A nanobody interface on an ArsR family transcriptional regulator

The surface covered by this nanobody consists of an exposed loop, the strands beside it and the edge of a helix, and it mixes charged side chains with small nonpolar patches. It belongs to an ArsR family transcriptional regulator from Thermofilaceae, and the sequence used may represent one domain of that protein. All structures and effects on binding described here are computed estimates, and none has been tested by experiment.

Target sequence: MRAGGSYSASDDIEEEFASLVPRRSQGYLRVFVFFVKKYLEDPSQAFSAYAVEKEVASVSRARPILDWLARKGYLKVVEAGPVTYYRLNTEKRIVRLILDLFKQS

Starting nanobody sequence: QVQLVESGGGLVQAGGSLRLSCGASGTISNFLFLGWYRQASGKQRELVASIFKNGDKDYADSVKGRFTISRDNAKNTVYLQMNSLKPEDTAVYYCKATTTSGDGASSYWGQGTQVTVSS

The predicted pose of the binder on its target:
């Protein structure tokens, strides 16, 4: 890690988790952490695949990742239709623990 | 555009109850999110209770079992039933709605209603 940029504690946590994941699979982690960070900003947030693709630079095709995360219970579908919206699933215990980890002071 | 107006706040003794209402101009059945936030003096605004379009409800741990969010789509109104009120529930309560527009989402806030709980 080099000086010259601004890093938050949540970015450090994300990179520690990323070190546990093969490069080919890091998109799943990056999308999940995106939802965690957005929830901490405001729990009201829900995102379409298009919005995720615009905001998570390393992910060009978000729909398969989002559907997988929802199937595993990390996300919930808020609205299914022509555009599907996803939110963080805070009913899952591990998600609540991860939220606590990403909170700052 | 959506306009939100809160009502039902006031002064109440600890242990009492209040019901907050949030009237919306526009159809609230098209929202992704409806929620109540509160801000105590000198503190950050926090989510109290929410309902998503899929029917999911969430509550802050500090209000679980005491507060209930509900909606009436025919009246374009969201409610917060607050029971067993405590002095620490004293705050300005705000209604928030998030709706979709095109390929994005827009959020709207009410002006707030004061709730004061005396011991």
């Amino acid at each position: 890690m080099r000086a010259g940029g601004s890093y938050s504690a949540s970015d450090d946590i994300e990179e520690e988790f990323a070190s546990l994941v093969p490069r080919r699979s890091q998109g799943y982690l990056r999308v999940f952490v995106f939802f965690v960070k957005k929830y901490l900003e405001d729990p009201s947030q829900a995102f379409s695949a298009y919005a995720v693709e615009k905001e998570v630079a390393s992910v060009s095709r978000a729909r398969p990742i989002l559907d997988w995360l929802a199937r595993k219970g990390y996300l919930k579908v808020v609205e299914a239709g022509p555009v599907t919206y996803y939110r963080l699933n805070t009913e899952k215990r591990i998600v609540r623990l991860i939220l606590d980890l990403f909170k700052q002071s | 555009q959506v306009q939100l107006v809160e009502s039902g706040g006031g002064l109440v003794q600890a242990g009492g109850s209040l019901r907050l209402s949030c009237g919306a101009s526009g159809t609230i059945s098209n929202f992704l999110f409806l929620g109540w936030y509160r801000q105590a003096s000198g503190k950050q605004r926090e989510l109290v209770a929410s309902i998503f379009k899929n029917g999911d409800k969430d509550y802050a741990d500090s209000v679980k079992g005491r507060f209930t969010i509900s909606r009436d789509n025919a009246k374009n109104t969201v409610y917060l039933q607050m029971n067993s009120l405590k002095p620490e529930d004293t705050a300005v309560y705000y209604c928030k709605a998030t709706t979709t527009s095109g390929d994005g989402a827009s959020s709207y806030w009410g002006q707030g209603t004061q709730v004061t709980v005396s011991s």

Residues are numbered sequentially along each chain, without an antibody numbering scheme. In the starting model, the nanobody's CDR2 loop lies along target residues Lys76 to Glu79 and reaches Arg87. CDR1 touches the target's Ser44, Val78, Glu79 and Tyr85, while CDR3 meets Asp42, Ser44, Tyr50 and Tyr85. Two framework residues contact the target loop at Asp42 and Pro43. Each candidate makes one substitution in the best design so far, initially the starting nanobody, and is compared with that design.

The first candidate, Asp58Tyr, replaces a CDR2 aspartate that forms a salt bridge with the target's Arg87. With the tyrosine in place, predicted binding is far weaker than for the starting design. The complex cannot be modelled with confidence, so the new contacts are unknown. Losing the negative charge opposite the arginine is a plausible cause, and the bulk of the ring may add to it.

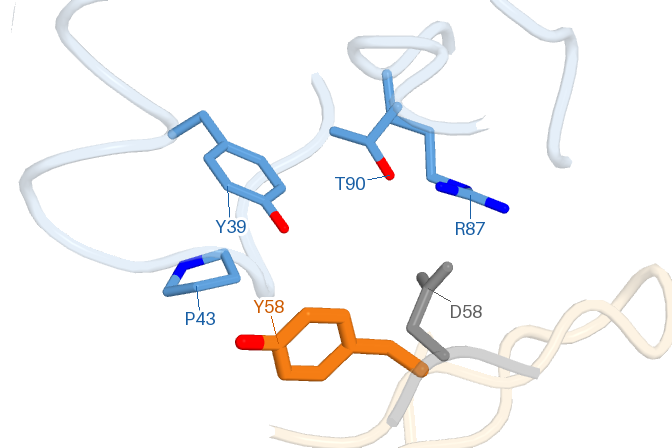
Asp58Tyr near target Tyr39, Pro43, Arg87 and Thr90, with the old side chain in gray, the new one in orange and target residues in blue. Dashes in these pictures mark polar contacts in a single prediction; only those that persist from model to model count as bonds in the text.

Asn54Met alters a CDR2 residue that rests against the target's Val78 and hydrogen-bonds to the backbone of Val77, while its own backbone pairs with that of Val78. Computed affinity after the substitution stands below that of the best design so far. Methionine touches both valines, but both hydrogen bonds disappear. Nonpolar contact seems a poor exchange for satisfying the polar backbone of this strand.

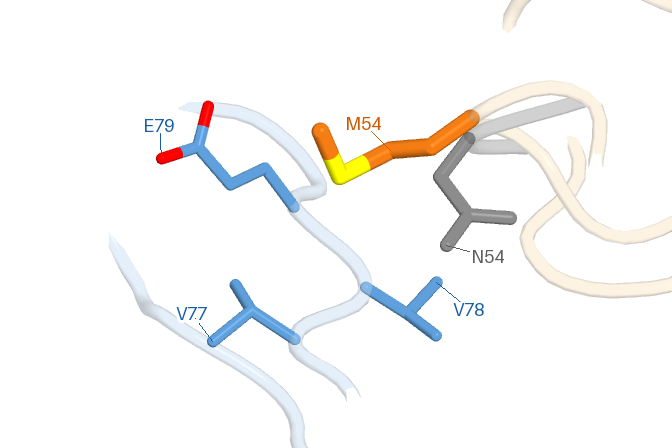
Asn54Met beside target Val77, Val78 and Glu79.

Phe52Ile, also in CDR2, removes a ring that lies against Ser44, Val78 and Arg87 of the target. This variant looks like a much worse binder in the prediction, and no reliable bound arrangement emerges. Isoleucine is hydrophobic too, but it is shorter and branches close to the backbone, so it probably cannot span the loop and strands as a flat ring does.

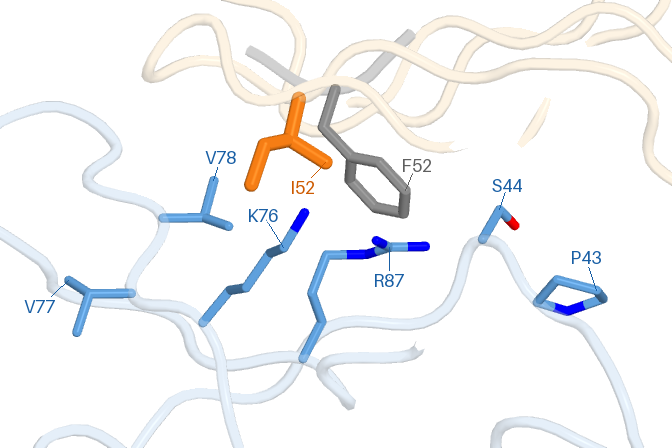
Phe52Ile with target Pro43, Ser44, Lys76, Val77, Val78 and Arg87.

In CDR1, Phe33Met replaces a ring that contacts the target's Ser44. Interaction with the target is expected to be essentially unaffected. Methionine keeps the contact, and the hydrogen bond to Ser44 passes from the binder's Lys96 to its Tyr37, among other small rearrangements. A flexible nonpolar chain can apparently stand in for the ring, but with no clear gain, Phe33 is retained.

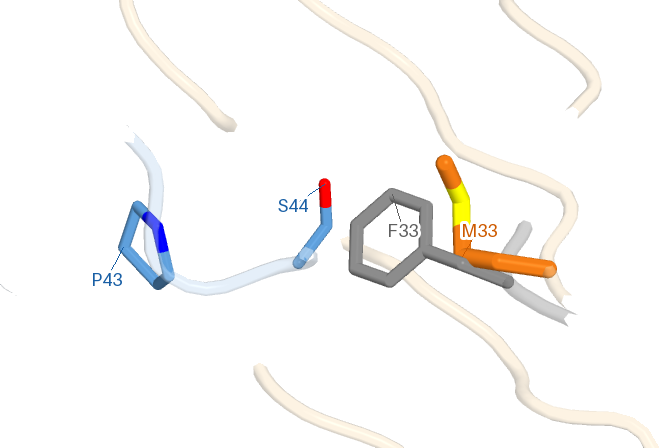
Phe33Met next to target Pro43 and Ser44.

Asp103Ser changes a CDR3 residue that leans on Tyr50 in the target's helix. The variant is predicted to bind about equally well. Serine touches the target's Ala51 instead, and since the aspartate has no salt bridge to lose, its charge probably matters little. The substitution is not carried forward.

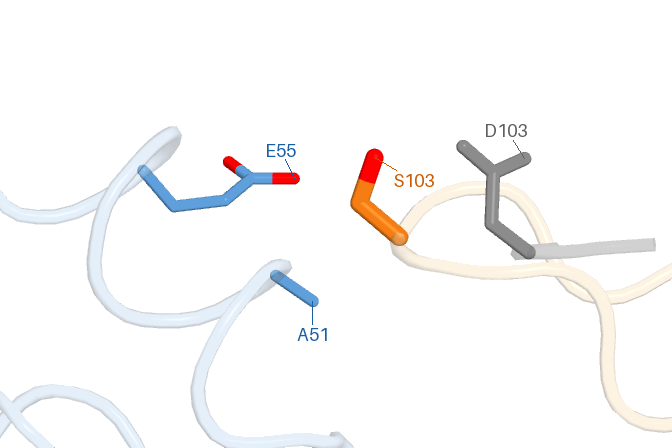
Asp103Ser near target Ala51 and Glu55, with the old binder superimposed on the new pose.

Asp58Glu lengthens by one carbon the side chain that pairs with the target's Arg87. Carrying glutamate, the binder is about unchanged in predicted binding. The salt bridge survives, and hydrogen bonds form with the target's Tyr39 and Thr90. These bring no evident benefit, which suggests that the shared negative charge is what counts. Asp58 stays.

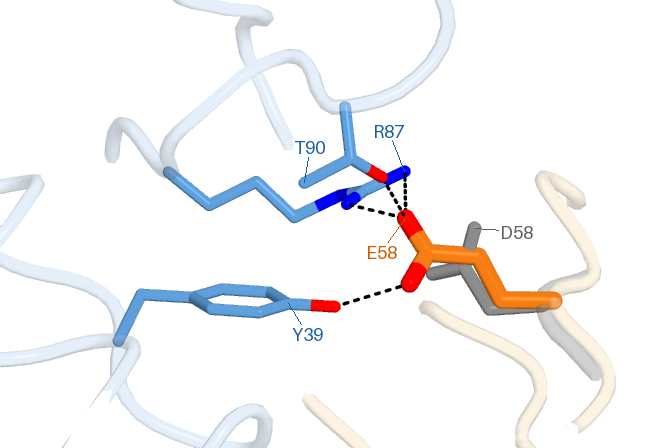
Asp58Glu with target Tyr39, Arg87 and Thr90.

Asp58Ala cuts the same partner of Arg87 back to a methyl group. With alanine in place, computed binding is far weaker than for the best design so far, and the nanobody finds no dependable placement on the target. Alanine is too small to crowd the site, so the missing carboxylate is the likeliest explanation common to this result and that for tyrosine.

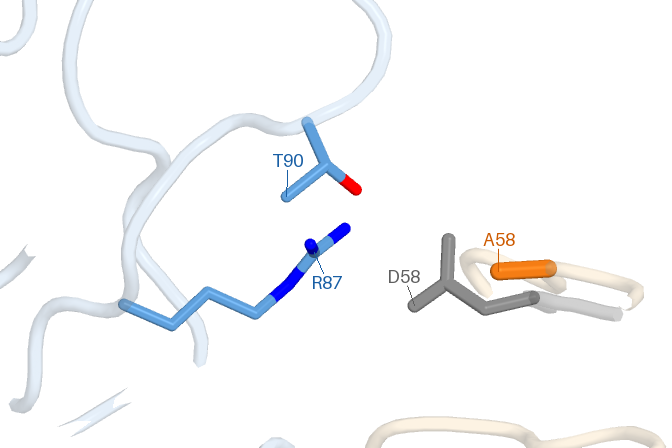
Asp58Ala opposite target Arg87 and Thr90.

Asn54Ile returns to the asparagine that hydrogen-bonds along the target backbone at Val77 and Val78. Predicted affinity stands below that of the best design so far. Isoleucine keeps only the contact with Val78. Two differently shaped hydrophobic residues thus lose the same hydrogen bonds, supporting the inference that this position serves the strand's backbone more than its valine side chains.

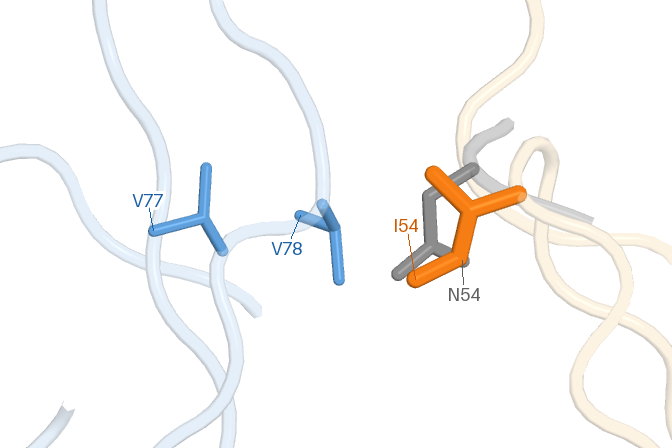
Asn54Ile beside target Val77 and Val78.

Ala105Gln places a longer, polar side chain at a CDR3 position that has no consistent contact with the target. In the model, this variant looks like a better binder than the best design so far. Glutamine hydrogen-bonds to the backbone of the target's Ala46 and lies against Tyr85. Elsewhere, the binder's Tyr37 gains contacts with Asp42 and Ser44, and its Thr100 gains a hydrogen bond to Glu79. The amide probably helps by reaching a backbone group that alanine can neither reach nor bond to. This candidate becomes the best design so far, and subsequent candidates carry Gln105.

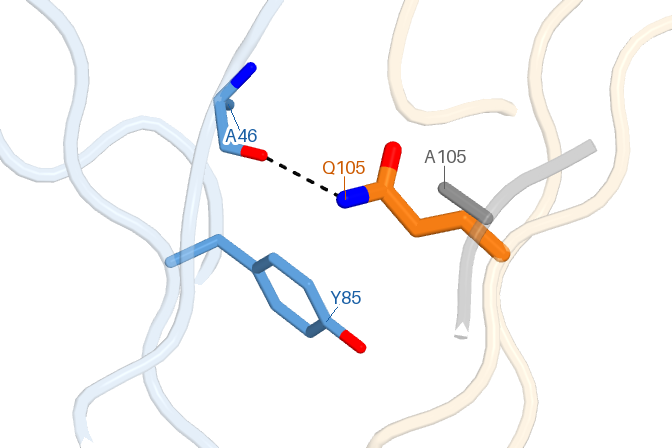
Ala105Gln with target Ala46 and Tyr85.

Thr100Leu replaces the CDR3 threonine that now hydrogen-bonds to the target's Glu79 and touches Tyr85. Under this substitution, interaction with the target is predicted to be disfavoured. Leucine keeps the Tyr85 contact but cannot bond to Glu79. The binder's Leu32 also shifts from Tyr85 to Ala46, and its Tyr37 loses hold of Asp42. The cost may come from the lost hydroxyl, from the larger side chain displacing its neighbours, or from both.

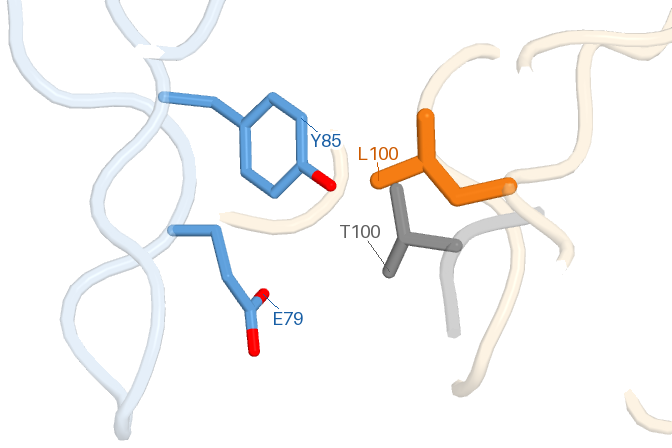
Thr100Leu near target Glu79 and Tyr85.

Phe33Tyr adds a hydroxyl to the CDR1 ring that meets the target's Ser44. The variant binds worse, according to the prediction. The ring still touches Ser44, but the binder's Tyr37 and Thr100 lose their hydrogen bonds to Ser44 and Glu79, respectively, and its Lys64 approaches the target's similarly charged Arg96. The site may accommodate a polar tip poorly, although the local contacts do not show why.

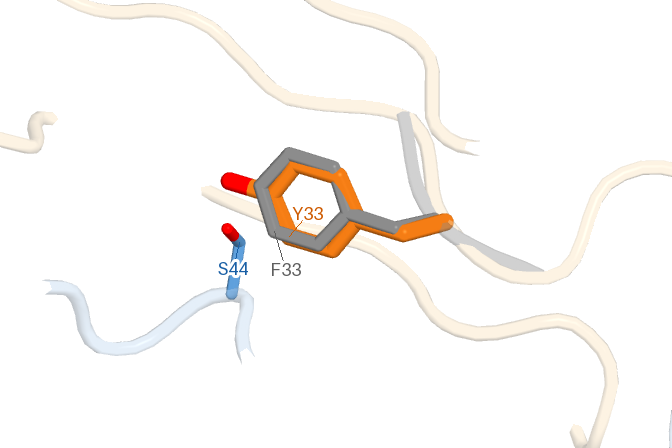
Phe33Tyr next to target Ser44.

Phe52Leu exchanges the ring spanning the target's Ser44, Val78 and Arg87 for another aliphatic side chain. Carrying leucine, the binder is greatly impaired in predicted binding relative to the best design so far. Leucine retains Val78 and Arg87 but loses Ser44, and the nanobody shifts on the target. Together with the isoleucine result, this suggests that hydrophobicity alone is insufficient and that the breadth of a ring helps seat the binder.

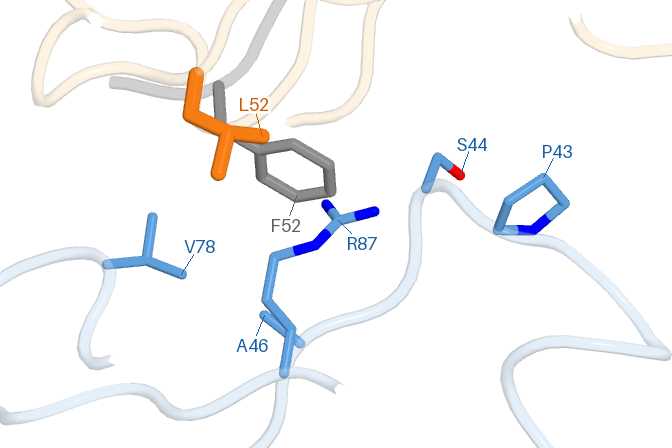
Phe52Leu with target Pro43, Ser44, Ala46, Val78 and Arg87.

Asp56Glu extends a CDR2 residue that touches the target's Lys76, forms salt bridges with Lys76 and Arg87, and sits near the negatively charged Glu91. With glutamate in place, modelled binding is weaker than for the best design so far. All these contacts persist, so they do not explain the result. A longer chain may pay more to be held in position, but that is conjecture.

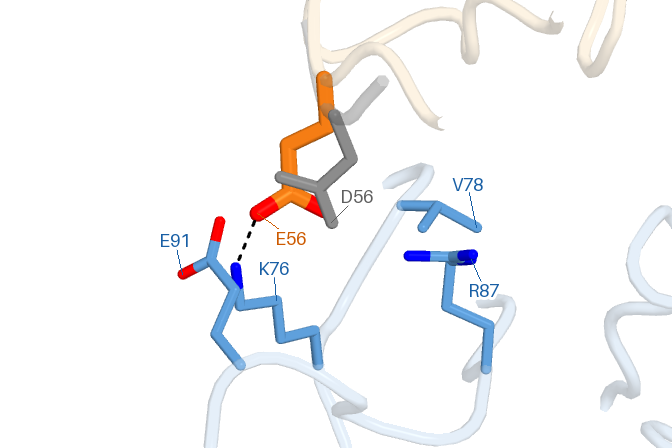
Asp56Glu among target Lys76, Val78, Arg87 and Glu91.

Phe33Glu puts a negative charge in place of the ring contacting the target's Ser44. Computed affinity stands far below that of the best design so far, and the bound geometry is too uncertain to interpret. Partly burying a carboxylate without a positive partner is generally costly, which would fit a site that tolerates methionine but disfavours even the hydroxyl of tyrosine.

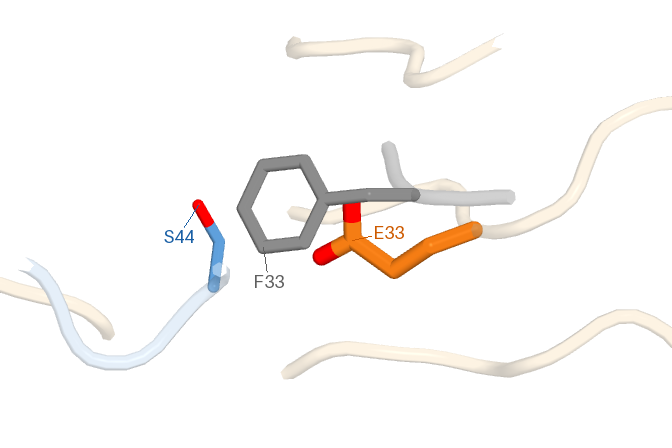
Phe33Glu near target Ser44.

Asp58Gly removes altogether the side chain that pairs with the target's Arg87. The variant looks like a worse binder in the model. Glycine makes no lasting contact, and the binder's Tyr37 and Asp56 lose some of theirs. The penalty is smaller than for alanine or tyrosine, for reasons the contacts leave unclear, and those were tried without Gln105. Still, every uncharged replacement tried here lowers predicted binding.

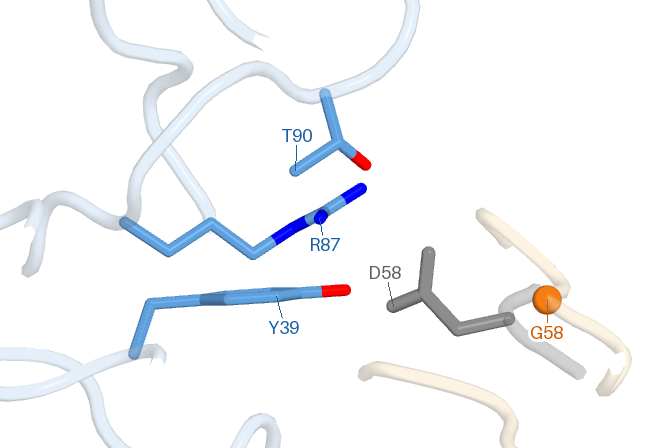
Asp58Gly with target Tyr39, Arg87 and Thr90.

Phe33Ser replaces the ring against the target's Ser44 with a small polar group. Interaction with the target is expected to be disfavoured. Serine only grazes Ser44, and the hydrogen bond from the binder's Thr100 to Glu79 is among the contacts lost elsewhere. Taken together, the variants at this position suggest a need for a sizeable nonpolar side chain, which need not be aromatic.

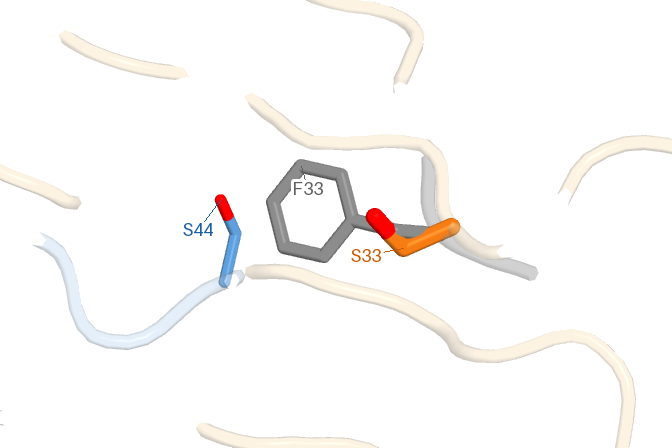
Phe33Ser opposite target Ser44.

Phe52Trp enlarges the CDR2 ring that contacts the target's Ser44, Val78 and Arg87. The variant is predicted to bind better than the best design so far. Tryptophan keeps all these partners and also reaches Ala46, while the binder's Lys96 settles against Ser44. The contacts that Tyr37 and Thr100 gained alongside Gln105 disappear, and the binder's Asp58 comes near the target's Glu91, a like charge. The broader ring probably outweighs these costs by covering more of the surface between loop and strands, consistent with the poor results for isoleucine and leucine. The substitution is kept.

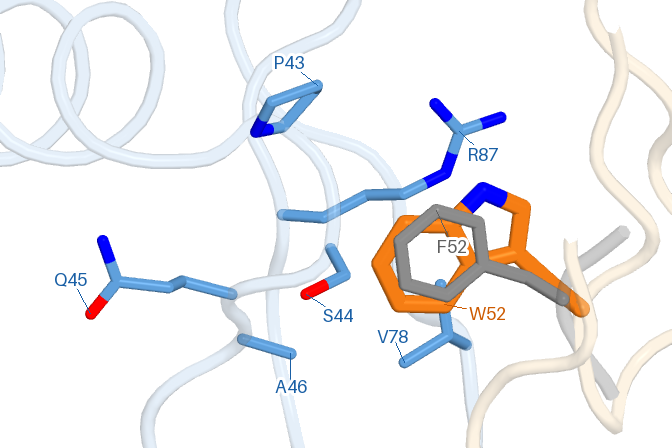
Phe52Trp with target Pro43, Ser44, Gln45, Ala46, Val78 and Arg87.

The best design overall therefore combines Phe52Trp and Ala105Gln. It is predicted to bind far better than the starting nanobody, although confidence in its modelled interface is only moderate.

Final nanobody sequence: QVQLVESGGGLVQAGGSLRLSCGASGTISNFLFLGWYRQASGKQRELVASIWKNGDKDYADSVKGRFTISRDNAKNTVYLQMNSLKPEDTAVYYCKATTTSGDGQSSYWGQGTQVTVSS

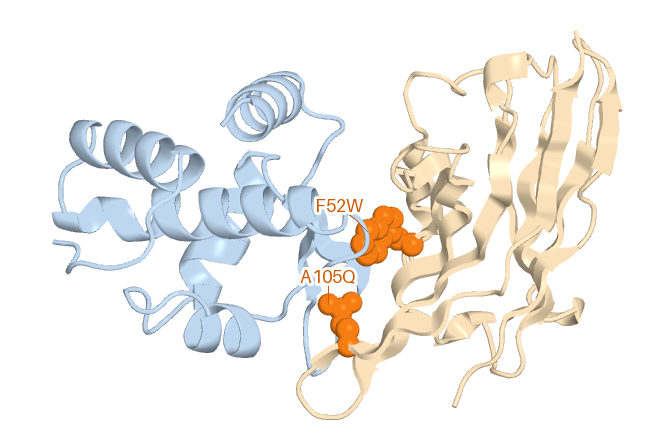
The whole final complex, with the target in pale blue, the binder in pale orange and the side chains that differ from the start as orange spheres.

For this target, the predictions favor an interface anchored by CDR2. Binder position 52 calls for a broad aromatic ring, preferably tryptophan, across the target's Ser44, Ala46, Val78 and Arg87. Position 58 calls for aspartate or glutamate opposite Arg87, whereas position 56 does better with the shorter aspartate between Lys76 and Arg87. Amides able to bond to the target's backbone are favored at position 54, where asparagine meets Val77, and at position 105, where glutamine meets Ala46. Position 33 suits phenylalanine or methionine against Ser44, position 100 prefers threonine to leucine, and position 103 accepts aspartate or serine. The models argue against aliphatic residues at position 52, loss of the charge at 58, hydrophobic replacements at 54, and polar or especially acidic side chains at 33.